The starting design is a nanobody that lies across the strands and loops of a DUF302 domain-containing protein from Acidilobus.

Nanobody: QVQLQESGGGLVQPGGSLRLSCAASGFTIRDYFLRWYRQAPGEEREFVAFIAARSGFTNYADSVKGRFTISRDNGKNTLYLQMNSLKPEDTAVYFCVAEDDSGEESWGQGTQVTVSS

Target: MKKIAAEAREVVKEIRDLGYRCSEPEDVGDCLESYVELDDNVVRLVFLQPRYTDLILVKLTDEVSGCEEAIYSPRGLYVLANNPREAADAIISKAKMLIAKPRSGPS

The two are predicted to dock like this:
């Protein structure tokens, strides 16, 4: 938890440096979450702890469920990155993809 | 200066309702991430509800989903928490929190909610 919290704060800092409003990571039970705003849309970031690797793993989702439900949901996109700057770039790119989907998407 | 003042707490019977208010001054609540937290005696502070700055997206702790509703009135610069179907385990001091675009938090002083028969 401490290592993932430090990485999450660094990722959020990089997202803010890219010019996006992003909330501080919050421990909500079994995961850390943050919210990034893109204009009038928000994307939830769920920071996950991969085993046996230093890679940064983040799930991008629009679900308000708990950590486990968000992780196993088919909705959303994943980012796997080597460092906080790479993670932030990928998060923003994929967040734009997620909010660009029509409201009547495959749900 | 950013200032937050909670009100609306009190004593209520199980199954009852309360609406908490958080009056903000020194900033426009639309531009901040806003949250409610609560803390019961001897326990760690617990996340309750979140509302995003611009989009108005909301999220809740599992323990309060379906019973609590976070909202805001930008015209009154006030954050609300509507609490329905209250249970004894909801007894706590409730805090509103505003987070600016750099992650800095401003906290209110808290309002006591007591749910007891």
């Amino acid at each position: 938890m401490k290592k993932i919290a430090a990485e999450a704060r660094e990722v959020v800092k990089e997202i803010r440096d890219l010019g996006y409003r992003c909330s501080e990571p919050e421990d909500v039970g079994d995961c850390l979450e943050s919210y990034v705003e893109l204009d009038d849309n928000v994307v939830r970031l769920v920071f996950l702890q991969p085993r046996y690797t230093d890679l940064i793993l983040v799930k991008l989702t629009d679900e308000v469920s708990g950590c486990e439900e968000a992780i196993y949901s088919p909705r959303g996109l994943y980012v796997l990155a080597n460092n906080p700057r790479e993670a932030a770039d990928a998060i923003i790119s994929k967040a734009k993809m997620l909010i660009a989907k029509p409201r009547s998407g495959p749900s | 200066q950013v200032q937050l003042q909670e009100s609306g707490g009190g004593l209520v019977q199980p199954g009852g309702s309360l609406r908490l208010s958080c009056a903000a001054s020194g900033f426009t609540i639309r531009d901040y991430f806003l949250r409610w937290y609560r803390q019961a005696p001897g326990e760690e502070r617990e996340f309750v509800a979140f509302i995003a700055a611009r989009s108005g997206f909301t999220n809740y702790a599992d323990s309060v989903k379906g019973r609590f509703t976070i909202s805001r009135d930008n015209g009154k610069n006030t954050l609300y928490l509507q609490m329905n179907s209250l249970k004894p385990e909801d007894t706590a001091v409730y805090f509103c929190v505003a987070e600016d675009d750099s992650g800095e938090e401003s906290w209110g002083q808290g309002t006591q909610v007591t749910v007891s028969s």

Every structure and binding change here is computed, with nothing measured in the lab. Numbering is sequential along each chain and follows no antibody scheme.

The binder's CDR1 covers target residues Arg21 to Ser23, CDR2 meets the strands bearing target Tyr35, Glu37 and Val42, and CDR3 reaches target Arg16 on a helix. Each mutant is compared with the baseline, the best design so far.

The first swap is aspartate 101 to serine, in CDR3, where the aspartate only grazes target Arg16 and Arg21. Computed binding holds about level. Serine is just as peripheral, suggesting that this side chain contributes little.

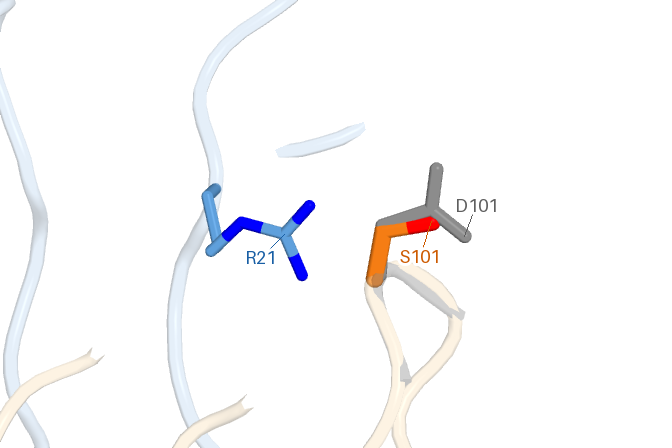
Aspartate 101 (gray) to serine (orange), with target Arg21 (blue). Here and below, any dashes link polar atoms that lie close in one sampled model; only those that persist from model to model count as bonds in the text.

In CDR2, arginine 54 to leucine removes a positive charge near target Arg21, at a position whose backbone hydrogen-bonds to target Glu37. The prediction hardly moves. Leucine keeps that bond and rests against Glu37, so the charge repulsion may have cost little.

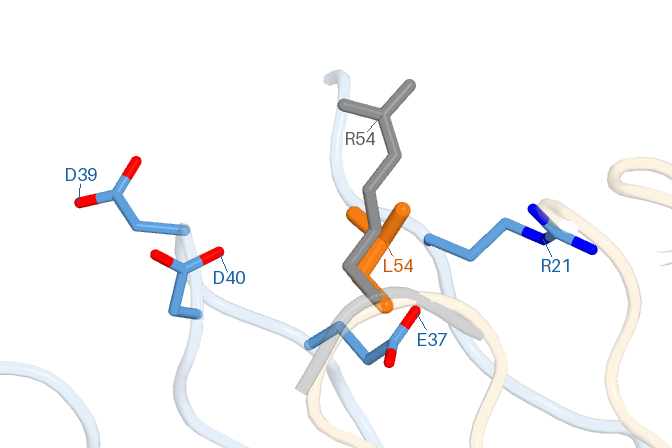
Arginine 54 to leucine, with target Arg21, Glu37, Asp39 and Asp40.

Alanine 52 to isoleucine enlarges a CDR2 residue that scarcely reaches target Glu37 and Val42. The result is a large predicted gain, and this mutant becomes the baseline. Isoleucine presses against both residues, probably filling space that a methyl group leaves empty. Elsewhere, two backbone hydrogen bonds to Glu37 disappear, while binder Arg35 and Phe47 engage target Glu26.

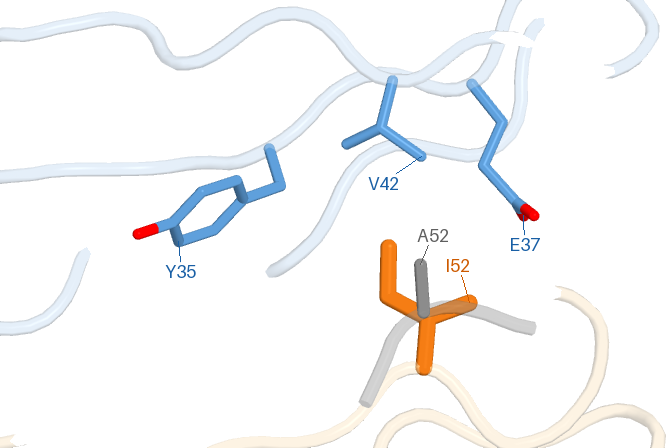
Alanine 52 to isoleucine, with target Tyr35, Glu37 and Val42.

Arginine 54 to glutamate reverses the charge of a residue now lying against target Arg21. The mutant is less likely to bind, by the model, although glutamate forms a salt bridge with Arg21. Nearby target acids such as Glu37 may make a negative charge unwelcome.

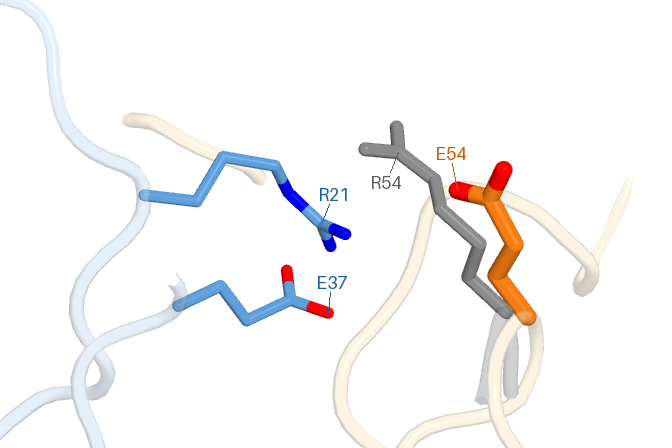
Arginine 54 to glutamate, with target Arg21 and Glu37.

Aspartate 101 to serine returns on this baseline, where the aspartate has a salt bridge to target Arg21 and a backbone hydrogen bond to target Arg16. Predicted binding is essentially unchanged. Serine gives up both, perhaps cheaply because water can satisfy polar groups at an interface edge.

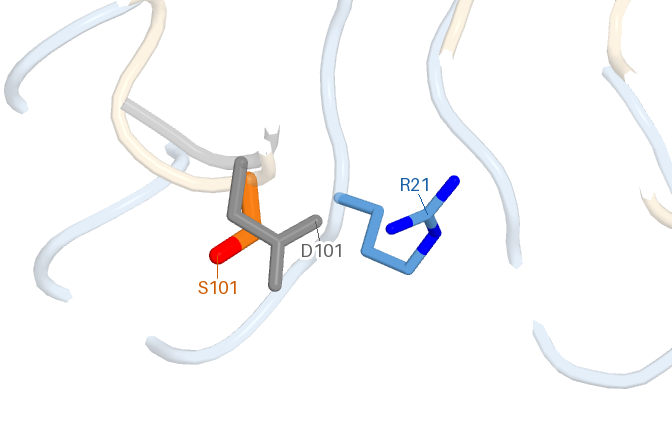
Aspartate 101 to serine, with target Arg21.

Asparagine 59 to serine shortens a CDR2 residue that hydrogen-bonds to target Glu33 and Tyr35 and touches target Val64. Computed binding goes up, and the swap joins Ile52 in the baseline. Serine keeps a hydrogen bond to Tyr35 and also nestles against it, suggesting that a small polar group fits more comfortably here.

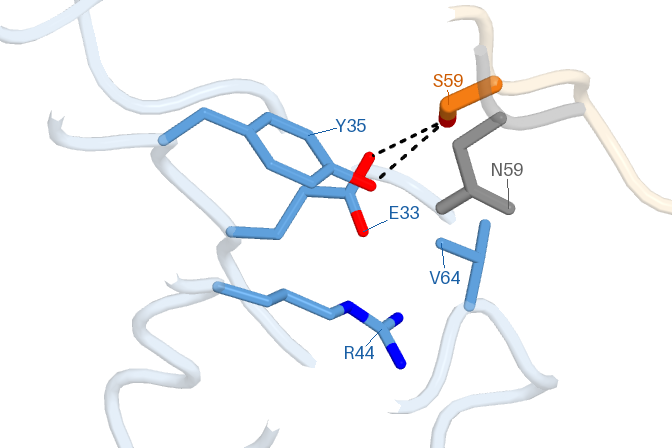
Asparagine 59 to serine, with target Glu33, Tyr35, Arg44 and Val64.

Tyrosine 32 to phenylalanine takes the hydroxyl off a CDR1 ring that skims target Arg21. The model sees no real difference. The new ring makes equally little contact, so the hydroxyl seems dispensable.

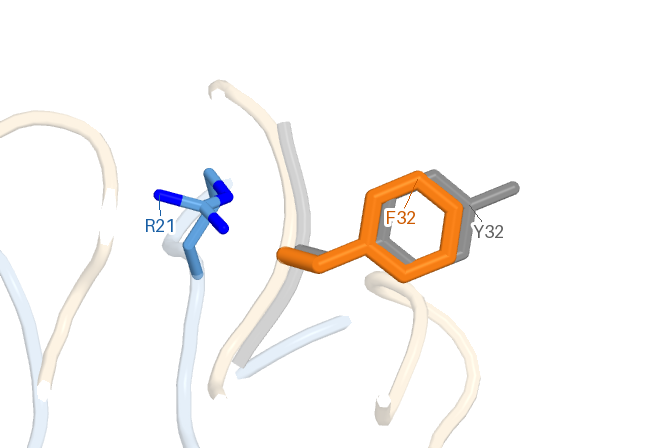
Tyrosine 32 to phenylalanine, with target Arg21.

Also in CDR1, arginine 35 to asparagine replaces a residue that forms a salt bridge with target Glu26 and hydrogen-bonds to the backbone of target Glu24. A large predicted loss follows. Asparagine makes neither interaction and only brushes Glu26, presumably lacking the reach and charge this acidic loop calls for.

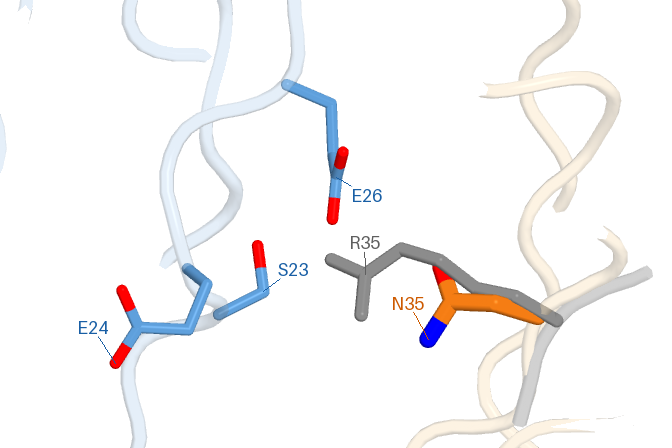
Arginine 35 to asparagine, with target Ser23, Glu24 and Glu26.

Phenylalanine 57 to glutamate puts an acid in CDR2 where a ring covers target Tyr35, Val42 and Val64. Computed binding stays about the same, and the baseline keeps phenylalanine. Glutamate retains only the Val42 contact, but binder Ile52 now meets Tyr35, which may compensate.

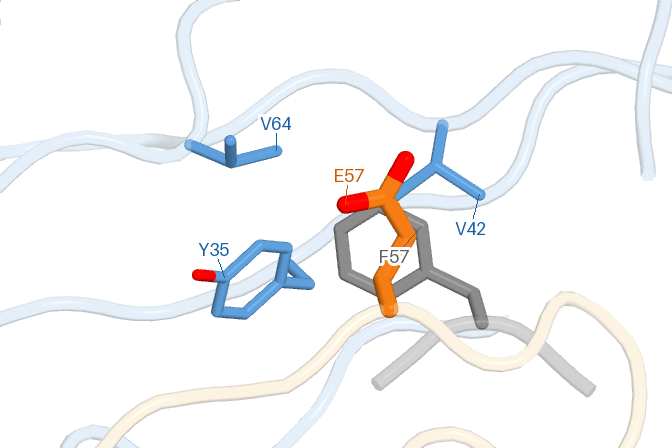
Phenylalanine 57 to glutamate, with target Tyr35, Val42 and Val64.

Phenylalanine 33 to threonine removes the CDR1 ring lying along target Arg21, Cys22 and Ser23. By the model, the mutant is far less likely to bind. It cannot be placed reliably on the target, so its contacts are unknown, but the broad ring plausibly anchors the binder on this loop.

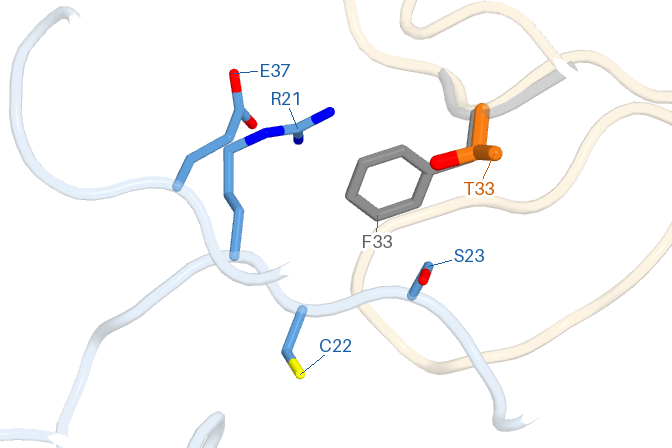
Phenylalanine 33 to threonine, overlaid on the earlier pose, with target Arg21, Cys22, Ser23 and Glu37.

Glycine 103 to leucine adds a side chain where CDR3 passes lightly over target Arg16 and Glu24. Computed binding drops sharply. Leucine leans on Arg16, and binder Ser102 loses its backbone hydrogen bond to that residue. The loop may need glycine's small size or backbone freedom.

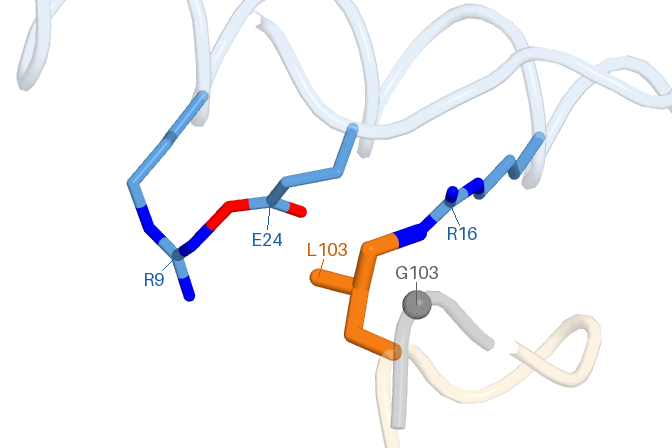
Glycine 103 to leucine, with target Arg9, Arg16 and Glu24.

Glutamate 99 to glutamine neutralizes a CDR3 residue that forms a salt bridge with target Arg16. The glutamate also lies against target Ser23 and Glu24, bonding to the latter's backbone despite their like charges. The predicted loss is large. Glutamine keeps the Ser23 and Glu24 contacts, but the salt bridge goes, as does binder Ser102's bond to Arg16. With shape nearly preserved, charge is the likely cause.

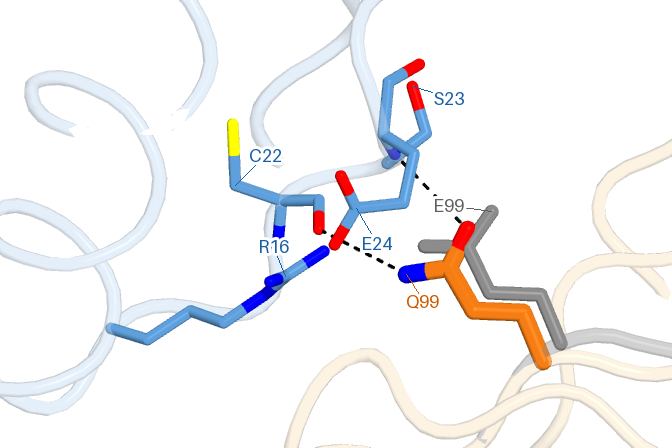
Glutamate 99 to glutamine, with target Arg16, Cys22, Ser23 and Glu24.

Serine 102 to lysine changes the CDR3 residue whose backbone bonds to target Arg16. Predicted binding is roughly steady. Lysine loses the bond and hardly meets Arg16, which suggests that this bond alone does not explain the losses at binder positions 99 and 103.

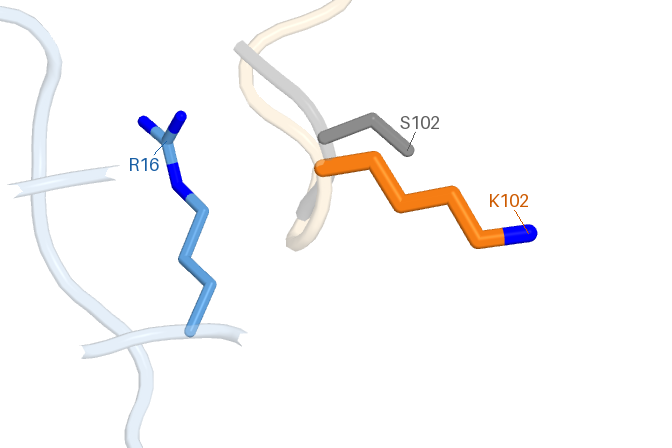
Serine 102 to lysine, with target Arg16.

Back in CDR2, serine 59 to leucine replaces the hydroxyl bonded to target Tyr35 with a bulky hydrocarbon. Computed binding falls steeply. Leucine touches target Val28 and Tyr35, but its side chain cannot hydrogen-bond and may crowd the site.

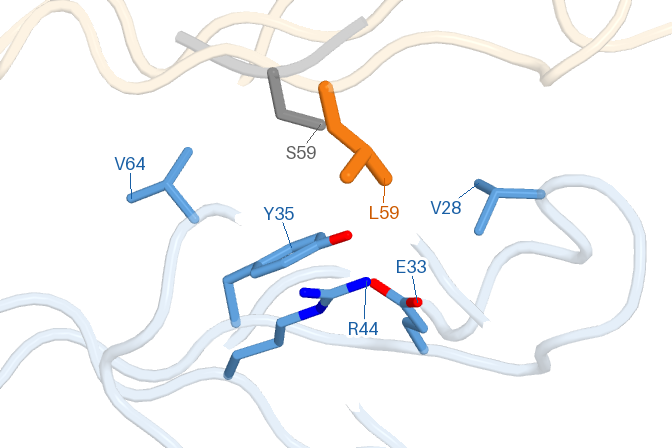
Serine 59 to leucine, with target Val28, Glu33, Tyr35, Arg44 and Val64.

Glutamate 99 to asparagine both shortens and neutralizes the CDR3 link to target Arg16, Ser23 and Glu24. The model finds binding much less likely and gives no dependable pose. As with glutamine, the missing charge is a reasonable suspect.

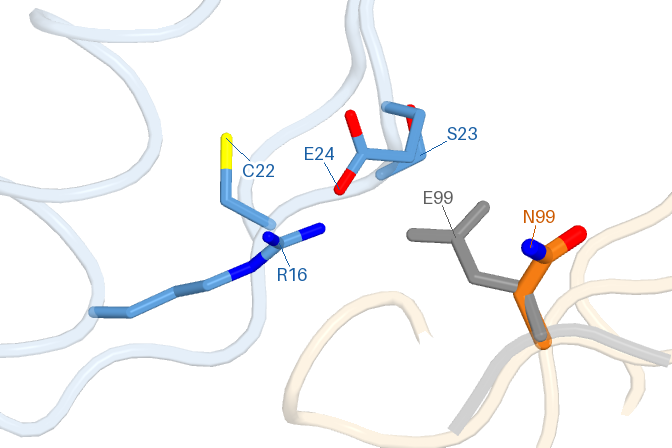
Glutamate 99 to asparagine, overlaid on the earlier pose, with target Arg16, Cys22, Ser23 and Glu24.

Arginine 54 to proline puts a rigid residue into CDR2 where the arginine sits near target Arg21. This brings a large predicted loss. Proline makes little contact with Arg21, and binder Ile52 comes off target Glu37. Since leucine is tolerated here in the starting design, backbone restriction is a likelier cause than lost charge.

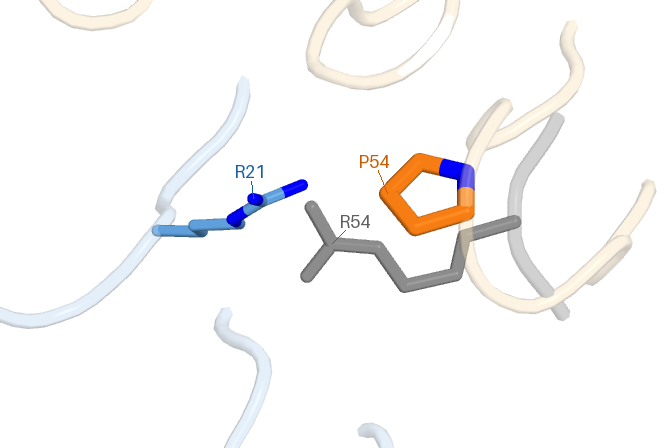
Arginine 54 to proline, with target Arg21.

Isoleucine 52 to proline alters the CDR2 residue seated on target Glu37 and Val42. Computed binding goes down heavily. Proline holds only Val42, and although binder Ala53 and Arg54 regain their backbone hydrogen bonds to Glu37, these apparently cannot replace isoleucine's fuller packing.

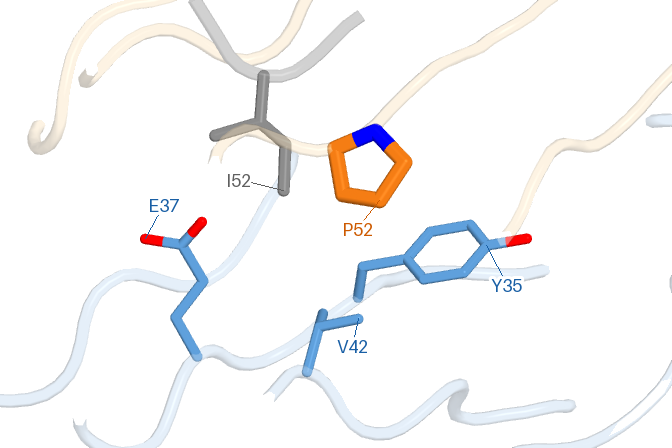
Isoleucine 52 to proline, with target Tyr35, Glu37 and Val42.

Glycine 103 to tyrosine introduces a ring where CDR3 has only faint contact with target Arg16 and Glu24. The mutant is far less likely to bind, by the model. Tyrosine lies on Arg16, while binder Glu99 leaves target Ser23 and binder Ser102 loses its bond to Arg16. As with leucine, bulk here seems to disturb the loop.

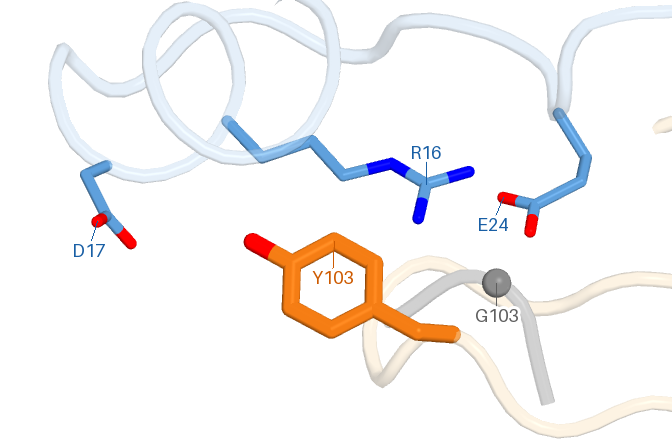
Glycine 103 to tyrosine, with target Arg16, Asp17 and Glu24.

Phenylalanine 57 to isoleucine trades the CDR2 ring over target Tyr35, Val42 and Val64 for a branched side chain. There is a predicted gain, and the swap is kept. Isoleucine covers Tyr35 and Val42, and binder Ile52 shifts its contact from target Glu37 to Tyr35, though binder Ser59 stops hydrogen-bonding to Tyr35. Glutamate at 57 causes similar shifts without a gain, so the benefit may lie in a compact hydrophobic group that still reaches Tyr35.

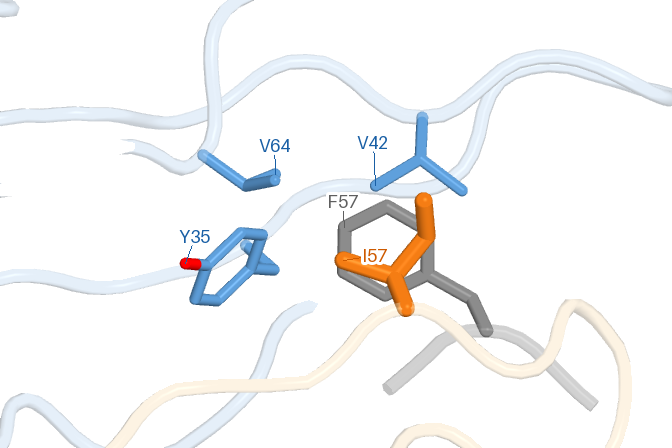
Phenylalanine 57 to isoleucine, with target Tyr35, Val42 and Val64.

The best design carries three CDR2 swaps: alanine 52 to isoleucine, phenylalanine 57 to isoleucine and asparagine 59 to serine. Its interface is confidently modelled, and its predicted gain over the start is large.

Final design: QVQLQESGGGLVQPGGSLRLSCAASGFTIRDYFLRWYRQAPGEEREFVAFIIARSGITSYADSVKGRFTISRDNGKNTLYLQMNSLKPEDTAVYFCVAEDDSGEESWGQGTQVTVSS

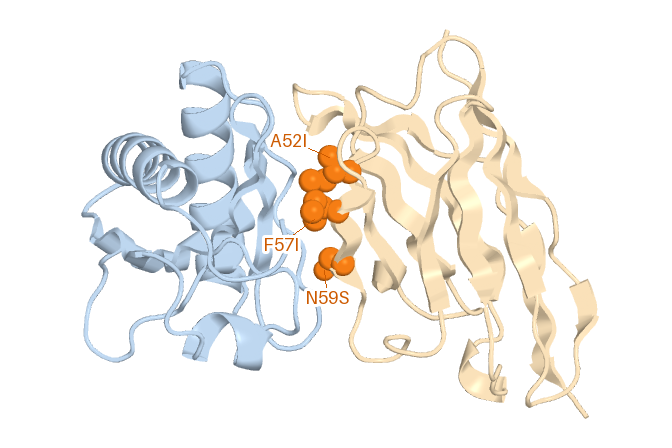
The final complex, with the target pale blue, the binder pale orange and the changed side chains as orange spheres.

Against this target, the predictions favor branched hydrophobic side chains at binder positions 52 and 57, covering target Tyr35 and Val42. Beside them they favor a small polar residue at 59, where serine ends up touching Tyr35 and hydrogen-bonding to target Glu33. They also favor keeping the ring of binder Phe33 on the target's Arg21 to Ser23 loop, along with two long charged side chains: binder Arg35 for target Glu26, and binder Glu99 for target Arg16.

Binder positions 32, 101 and 102 tolerate the swaps tried. The model disfavors bulky residues at 59 or in place of Gly103, proline at 52 or 54, and an acid at 54, even when such swaps add a contact.